This site on the Roadblock/LAMTOR2 domain-containing protein from Simonsiella muelleri poses a mixed chemical problem. Tyrosines and methionines lie among glutamines and side chains of both charges, so an antibody must cover nonpolar surface while compensating the polar groups it takes out of water. All structures and outcomes here are computed predictions, not laboratory measurements.

Target: MSRFPKAIDILSQIQELEGAIIFNFSTKEILGKITREIDLTAVVDILSTTVKHHQNLICELELLDMIEQTLITSNSYYHITYIVPQFDNVAVHAVVSRYTMLPYTIKMLEDAVYSMR

Starting antibody Fv: VH: QVQLVQSGAEVKKPGASVKVSCRASGYDIEYGPHSWVRQAPGQGLEWMGWIVSAVDMTDYSQKLQGRVTMTTDTSTNTVYMELRTLQSDDTAVYYCARLTPQNKNLDSEQNKDVWGQGTTVTVSS VL: DVVMTQSPLSLPVTLGQPASISCRSSQSLLDNTRRSKLNWFQQGPGQSPRRLIYKASRRLSGVPDRFSGSGSGTDFTLKISRVEAEDVGVYYCMQDLHSPYTFGGGTKVEIK

Predicted structure:
Amino acid sequence: MSRFPKAIDILSQIQELEGAIIFNFSTKEILGKITREIDLTAVVDILSTTVKHHQNLICELELLDMIEQTLITSNSYYHITYIVPQFDNVAVHAVVSRYTMLPYTIKMLEDAVYSMR
Amino acid sequence: QVQLVQSGAEVKKPGASVKVSCRASGYDIEYGPHSWVRQAPGQGLEWMGWIVSAVDMTDYSQKLQGRVTMTTDTSTNTVYMELRTLQSDDTAVYYCARLTPQNKNLDSEQNKDVWGQGTTVTVSS
Amino acid sequence: DVVMTQSPLSLPVTLGQPASISCRSSQSLLDNTRRSKLNWFQQGPGQSPRRLIYKASRRLSGVPDRFSGSGSGTDFTLKISRVEAEDVGVYYCMQDLHSPYTFGGGTKVEIK
Repeated sequence: MSRFPKAIDILSQIQELEGAIIFNFSTKEILGKITREIDLTAVVDILSTTVKHHQNLICELELLDMIEQTLITSNSYYHITYIVPQFDNVAVHAVVSRYTMLPYTIKMLEDAVYSMR
Repeated sequence: QVQLVQSGAEVKKPGASVKVSCRASGYDIEYGPHSWVRQAPGQGLEWMGWIVSAVDMTDYSQKLQGRVTMTTDTSTNTVYMELRTLQSDDTAVYYCARLTPQNKNLDSEQNKDVWGQGTTVTVSS
Repeated sequence: DVVMTQSPLSLPVTLGQPASISCRSSQSLLDNTRRSKLNWFQQGPGQSPRRLIYKASRRLSGVPDRFSGSGSGTDFTLKISRVEAEDVGVYYCMQDLHSPYTFGGGTKVEIK
């Protein structure tokens, strides 16, 4: 069962979602997930490494800043990662169809992240 | 158990307005879209629009644009559809529905479509 | 608007026999992930509609496996492998790719 039932409830209602995962990117622990067409379990290691590399980039640029969100736009999908600020080393990753209205998806993801606790 | 319960039948004159309520129980209406579909007597189904409360987004059928307003009241967990400037061809049964995405790793009520029982609106002079 | 055309309009069927309902859209229903945004609904006499199929071929939870959907793009079929008494009613296809979402005209399934 998910540690974050409200966040899972919100994520489970995102139209055009292909899959989502809540994970600790230091330990690679899966804290919750939504599976539709894509099961993100198999890629939690890669997702964790990706988050760490983005954090290293910010550190190397000496910007005194924190990652809030990353967006990768592919031909058919948006791949979106949010850092969960109220917990150490926790992120949410979602894959959505490009058919989605992106502001809708962003708002839903933000609400899911800020519901955690 | 998830449920949508709609307000009772209405009889209206042409030019009036009607506001149909749709109260949810067993889930929170805030995040999922809620759709309205109507069915004139002896006719097929017609999509009217949907609303997502959490993002203040609506999408209305162009045929009804300017005459329809969908709203929510999250304190009463209720969705509303208002249709203005009624004409006789607006006589129909009006349904609300939550058409839920299918999540493979969740079961039970989270994956279940929910329909209201329908509200008959009759427009006659 | 996307026009959805169903055939037949009326389909009398003997209990236990198969039924097949056709739906054609005036435009392709393929989204950018190559999946068709086509749904099938069932409405029994005096009842609210019920969705059976989404994405052309996926059954909703709790829908019997005697219902199957097929097709892609513009041409779609709903099949009932063995019609039961509870299957009587009107069946609608509906597209949800292009707003306004539109339904087919319906196919009335009845036992002869």

Numbering is sequential along each chain. Antibody residues are marked heavy or light, and all others belong to the target.

## Step 1: Light 55

The edit is light lysine 55 to arginine, where the lysine forms a salt bridge with Glu37. The variant is predicted to bind worse. Arginine reaches both Glu18 and Glu37, so the contacts do not explain the loss.

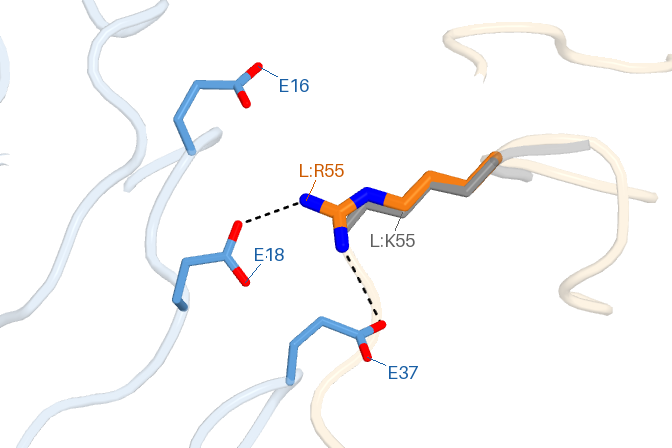
Light lysine 55 to arginine near Glu16, Glu18 and Glu37, with the old side chain gray, the new orange and target residues blue. These views use one predicted model apiece and draw its polar contacts as dashes; only those that persist from model to model count as bonds in the text.

## Step 2: Heavy 33

Changing heavy proline 33 to arginine replaces a ring that rests against Gln15. This design is predicted to bind better and becomes the running best. Arginine keeps that contact, while heavy Tyr31 gains Gln13 and heavy Gln110 gains Asp9. Removing proline may let the loop settle differently.

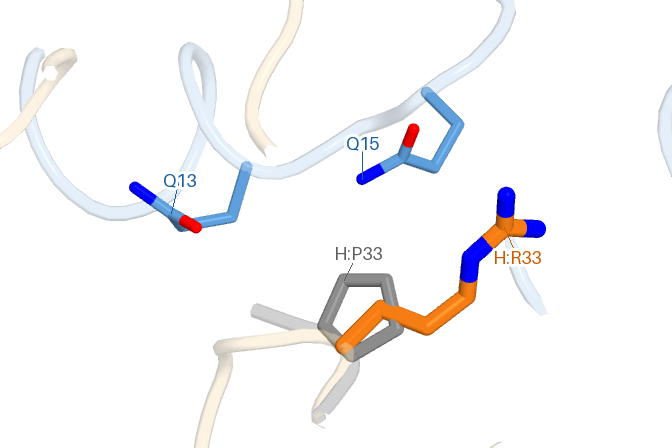
Heavy proline 33 to arginine, with Gln13 and Gln15.

## Step 3: Light 55 and 96

Light lysine 55 to arginine, at the Glu37 salt bridge, now comes with light aspartate 96 to leucine, at a position without stable target contact. The pair is predicted to bind worse. Arginine again bridges both glutamates and leucine finds no partner, so an extra salt bridge apparently need not help.

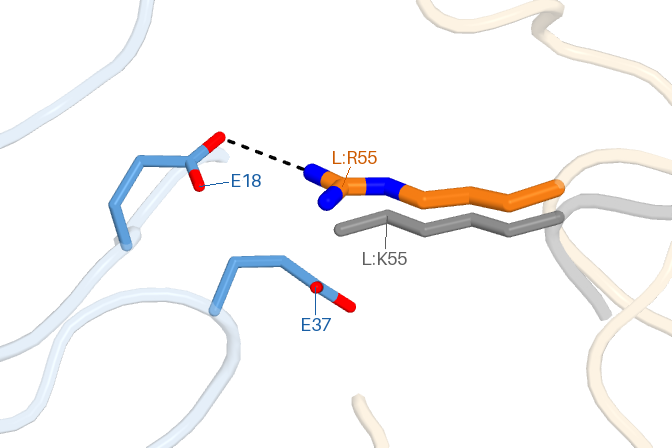
Light lysine 55 to arginine, with Glu18 and Glu37.

## Step 4: Heavy 100 and 106

The edits are heavy threonine 100 to isoleucine and heavy leucine 106 to methionine. Both original residues only graze the target, around Gln13 and Ile8 respectively. Predicted binding is about the same, and the running best stands. Isoleucine packs against Gln13 and methionine against Ile8, but hydrogen bonds lost from heavy Gln110 and heavy Asn111 may offset this.

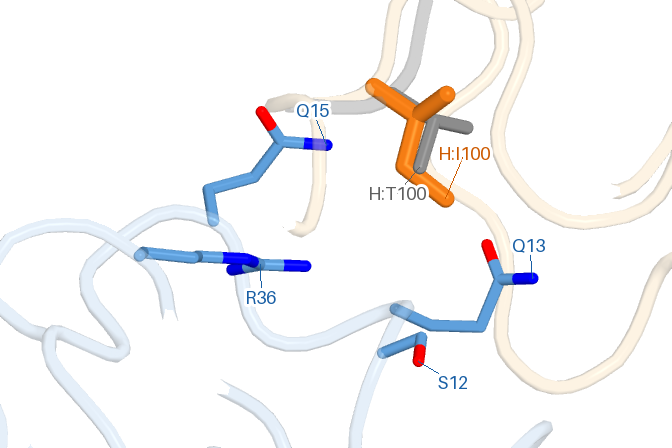
Heavy threonine 100 to isoleucine, with Ser12, Gln13, Gln15 and Arg36.

## Step 5: Heavy 103, light 33

This step pairs heavy asparagine 103 to phenylalanine with light threonine 33 to glutamate. The asparagine hydrogen-bonds to Ser12 and Arg36, and the threonine touches Tyr77. The result is predicted to bind far worse. Phenylalanine packs broadly and glutamate bonds to Ser97, but the asparagine's hydrogen bonds vanish. Leaving those polar groups unpartnered may be costly, though neither edit is isolated.

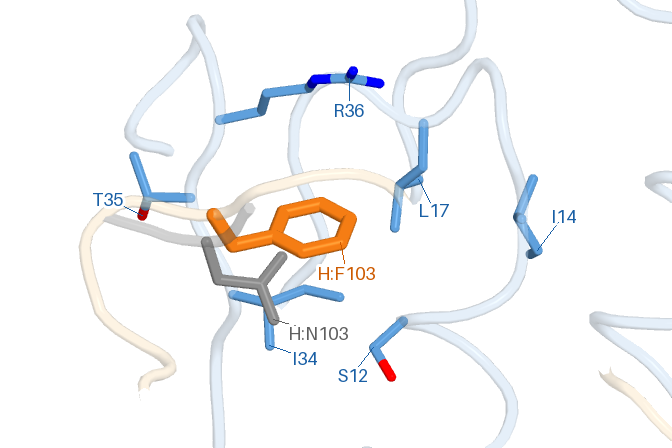
Heavy asparagine 103 to phenylalanine, with Ser12, Leu17, Ile34 and Arg36.

## Step 6: Light 37

Light lysine 37 to arginine alters a residue with no persistent contact in the running best. The variant is predicted to bind about equally well and is not kept. Its new contact with Tyr99 seems to add little.

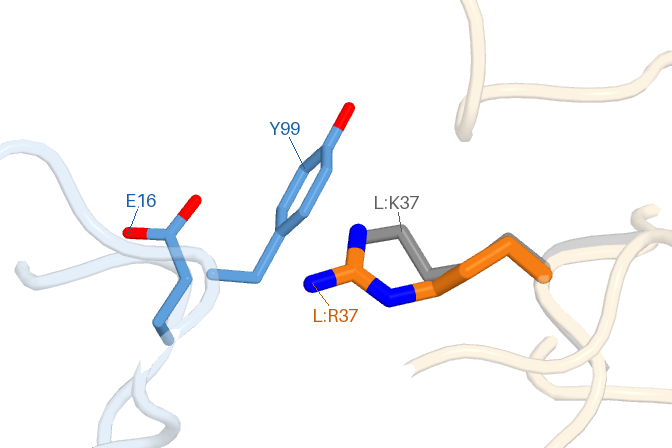
Light lysine 37 to arginine, with Glu16 and Tyr99.

## Step 7: Heavy 33, 103 and 105, light 33

Heavy arginine 33 to glutamine, heavy asparagine 103 to serine and heavy asparagine 105 to aspartate join light threonine 33 to glutamate. The old residues contact, respectively, Gln15; Ser12, Ile34 and Arg36; Lys33 through Thr35; and Tyr77. The combination is predicted to bind worse. Aspartate gains a salt bridge with Lys33, but serine retains only Arg36. That loss, or removing the arginine, may outweigh the gain.

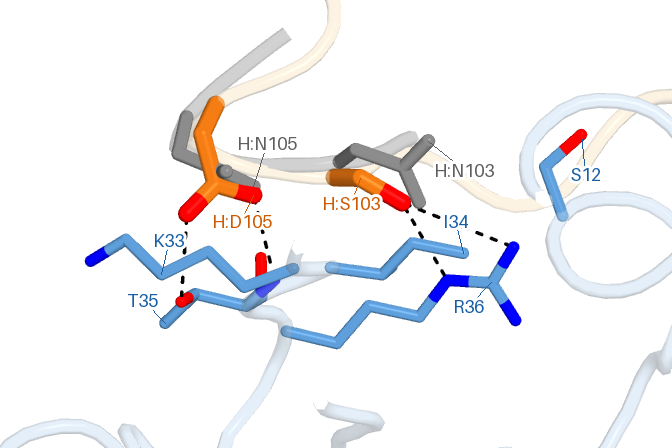
Heavy asparagine 105 to aspartate and heavy asparagine 103 to serine, with Ser12 and Lys33 through Arg36.

## Step 8: Heavy 52, 101 and 106, light 35

The edits are heavy valine 52 to glutamine, heavy proline 101 to threonine, heavy leucine 106 to valine and light arginine 35 to alanine. The original valine and leucine make glancing contacts, the proline meets Gln15 and Arg36, and the arginine pairs with Glu18 and Glu37. This variant is predicted to bind far worse. Glutamine and threonine add hydrogen bonds, but alanine loses both salt bridges, one plausible cause among several.

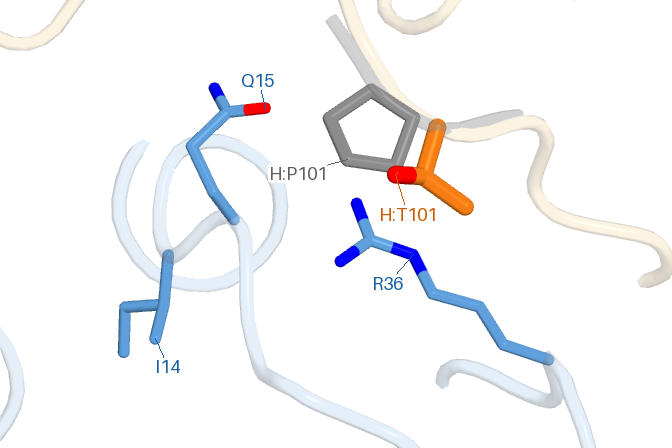
Heavy proline 101 to threonine, with Ile14, Gln15 and Arg36.

## Step 9: Heavy 32, light 31

Heavy glycine 32 to tyrosine accompanies light aspartate 31 to leucine. The glycine only brushes Gln13, and the aspartate has no regular partner. The design is predicted to bind better, and both edits carry forward.

The pose shifts. Tyrosine lies against Gln13 with a backbone hydrogen bond, leucine nestles among Glu18, Tyr77, Ser97 and Tyr99, and heavy Arg33 now reaches Glu16 and Tyr104. Leucine probably suits two aromatic rings and a neighboring acid better than aspartate does, although the edits share the credit.

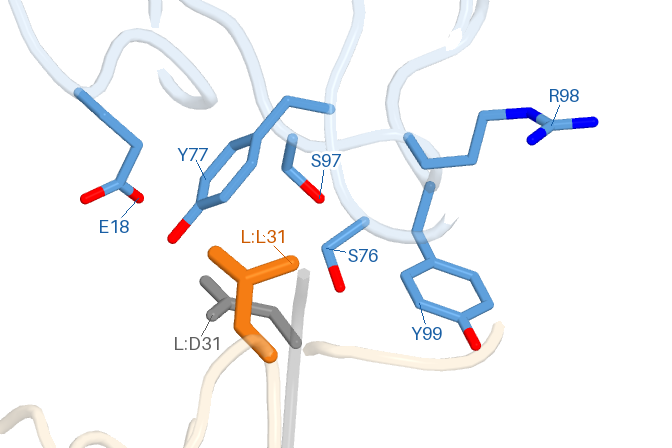
Light aspartate 31 to leucine, with Glu18, Tyr77, Ser97 and Tyr99, the old binder overlaid on the new pose.

## Step 10: Heavy 33 and 105, light 31 and 35

This step combines heavy arginine 33 to glutamate, heavy asparagine 105 to aspartate, light leucine 31 to isoleucine and light arginine 35 to serine. The old contacts include Glu16, Lys33 through Thr35, the Tyr77 patch and Glu37, respectively. The outcome is a design predicted to bind worse. Aspartate again pairs with Lys33, but both arginine salt bridges disappear and isoleucine holds only Tyr99. Poorer charge matching and packing may both contribute.

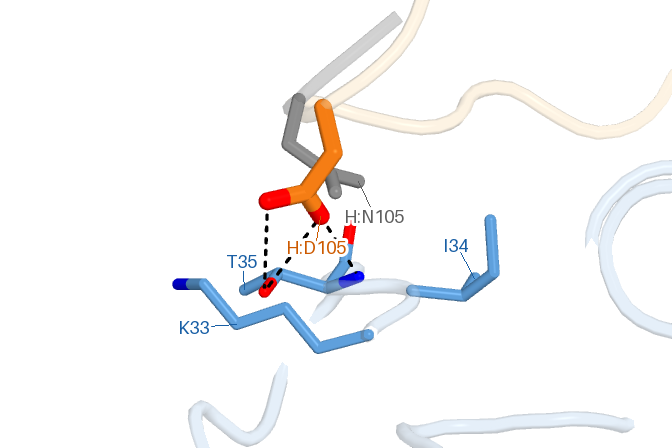
Heavy asparagine 105 to aspartate, with Lys33, Ile34 and Thr35.

## Step 11: Heavy 32 and 33

The edits are heavy tyrosine 32 to tryptophan and heavy arginine 33 to tyrosine. The first position contacts Gln13, the second Gln15, Glu16 and Tyr104. The variant is predicted to bind far worse. No reliable pose emerges, so crowding by adjacent rings or loss of charge remains conjecture.

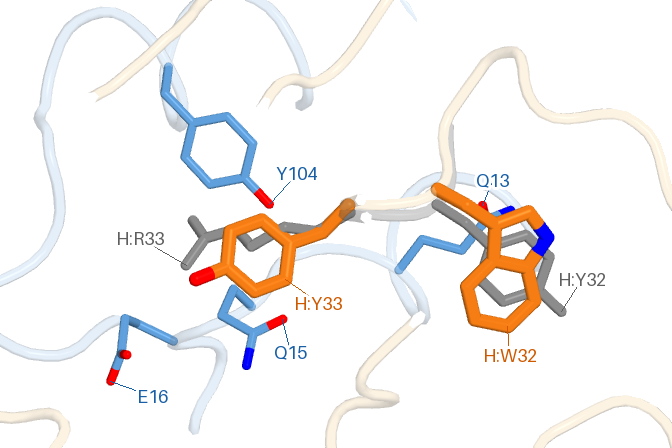
Heavy tyrosine 32 to tryptophan and heavy arginine 33 to tyrosine, with Gln13, Gln15, Glu16 and Tyr104.

## Step 12: Heavy 103 and 105, light 35 and 99

Heavy asparagine 103 to aspartate and heavy asparagine 105 to aspartate come with light arginine 35 to lysine and light serine 99 to arginine. Between them the asparagines hydrogen-bond to Ser12, Lys33, Thr35 and Arg36. The arginine pairs with Glu37, and the serine lacks a stable contact. This design is predicted to bind better and becomes the running best.

Heavy Asp103 forms a salt bridge with Arg36, while heavy Asp105 disengages. Light Lys35 still touches Glu37, and light Arg99 skims Tyr99. The Arg36 pairing and a new bridge from light Lys37 to Glu18 could explain the gain, but no edit is isolated.

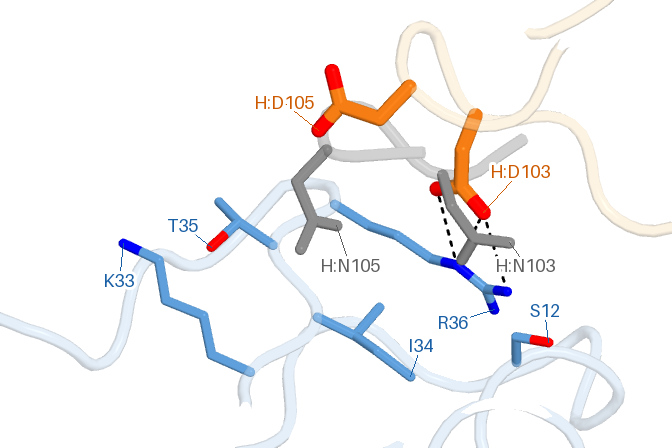
Heavy asparagines 103 and 105 to aspartate, with Ser12 and Lys33 through Arg36.

## Step 13: Heavy 59, light 31

Heavy aspartate 59 to glycine and light leucine 31 to proline alter the contacts with Met101 and the Tyr77 patch. The pair is predicted to bind far worse. Glycine scarcely reaches Met101 and proline only grazes Tyr99, suggesting that lost packing is responsible.

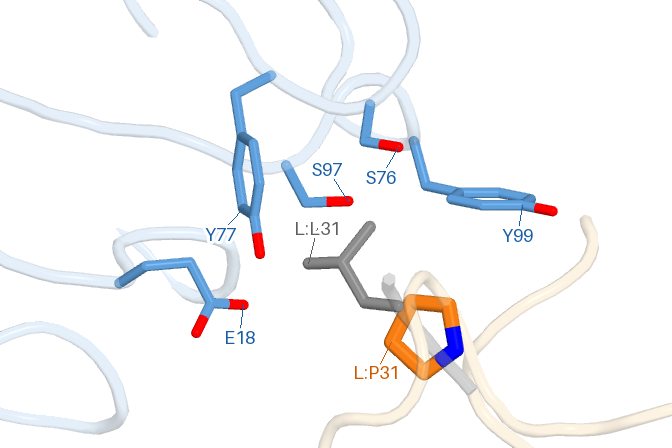
Light leucine 31 to proline, with Glu18, Ser76, Tyr77, Ser97 and Tyr99.

## Step 14: Heavy 31, light 35

Here heavy tyrosine 31 to leucine joins light lysine 35 to tyrosine. The original tyrosine lies against Ile10, Met108 and Asp111, hydrogen-bonding to the last, and the lysine touches Glu37. The result is predicted to bind far worse. Leucine keeps only Ile10. The new tyrosine bonds to Glu18, but light Leu31 loses Glu18 and Tyr77, so either edit may disrupt packing.

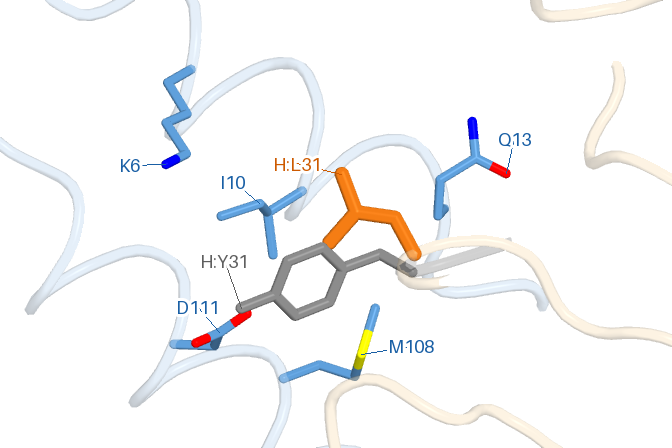
Heavy tyrosine 31 to leucine, with Ile10, Met108 and Asp111.

## Step 15: Heavy 31, light 31

Heavy tyrosine 31 to phenylalanine removes the hydroxyl at the Asp111 contact, and light leucine 31 to serine shrinks the residue on the Tyr77 patch. This variant is predicted to bind far worse. Phenylalanine touches Lys6, Ile10 and Asp111 but loses the hydrogen bond and Met108, while serine hardly meets the target. Either loss could account for the drop.

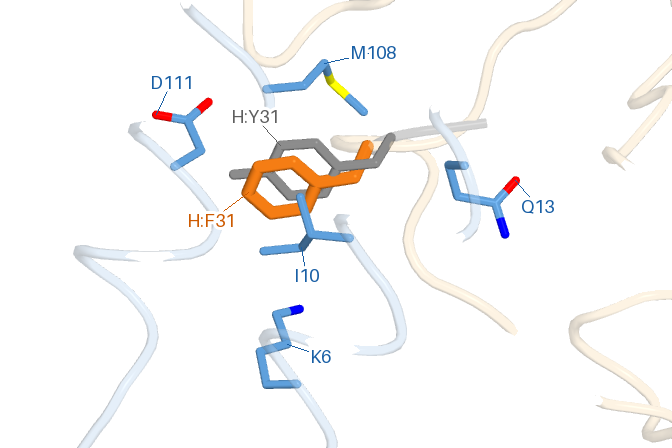
Heavy tyrosine 31 to phenylalanine, with Lys6, Ile10, Met108 and Asp111.

## What the predictions favor

The overall best comes from step 12 and includes the edits of steps 2 and 9. Its interface is confidently modelled, and it is predicted to bind far better than the start.

Final design: VH: QVQLVQSGAEVKKPGASVKVSCRASGYDIEYYRHSWVRQAPGQGLEWMGWIVSAVDMTDYSQKLQGRVTMTTDTSTNTVYMELRTLQSDDTAVYYCARLTPQDKDLDSEQNKDVWGQGTTVTVSS VL: DVVMTQSPLSLPVTLGQPASISCRSSQSLLLNTRKSKLNWFQQGPGQSPRRLIYKASRRLSGVPDRFSGSGSGTDFTLKISRVEAEDVGVYYCMQDLHRPYTFGGGTKVEIK

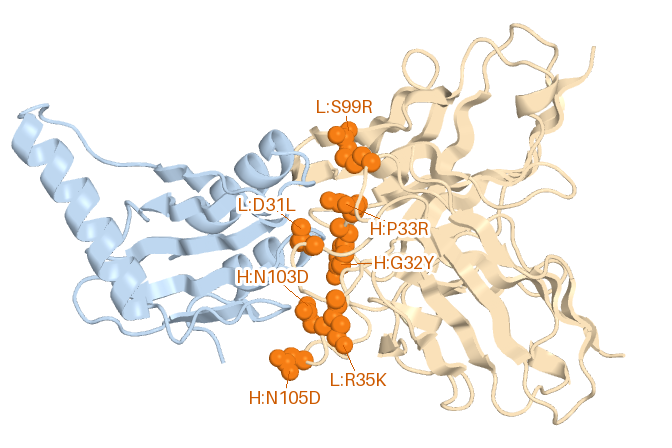
The final complex, with the target pale blue, the binder pale orange and side chains that differ from the start as orange spheres.

The predictions favor tyrosine at heavy 31, covering Ile10 and Met108 while bonding to Asp111, and leucine at light 31, fitted against Tyr77 and Tyr99. Heavy Tyr32 covers Gln13, and heavy Trp50, Val52, Val55 and Met57 supply nonpolar surface around Tyr104.

Around that packing, they favor matched charges: arginine at heavy 33 for Glu16, aspartate at heavy 103 for Arg36, and basic residues at light 35, 37, 55 and 58 facing Glu18 and Glu37. Only heavy Arg33 is shown to help on its own, so the other preferences rest largely on combined edits and modelled contacts.

They disfavor designs that trim either position 31, remove the positive charge at heavy 33 or light 35, put phenylalanine at heavy 103, or use arginine at light 55. Extra contacts alone do not reliably improve predicted binding.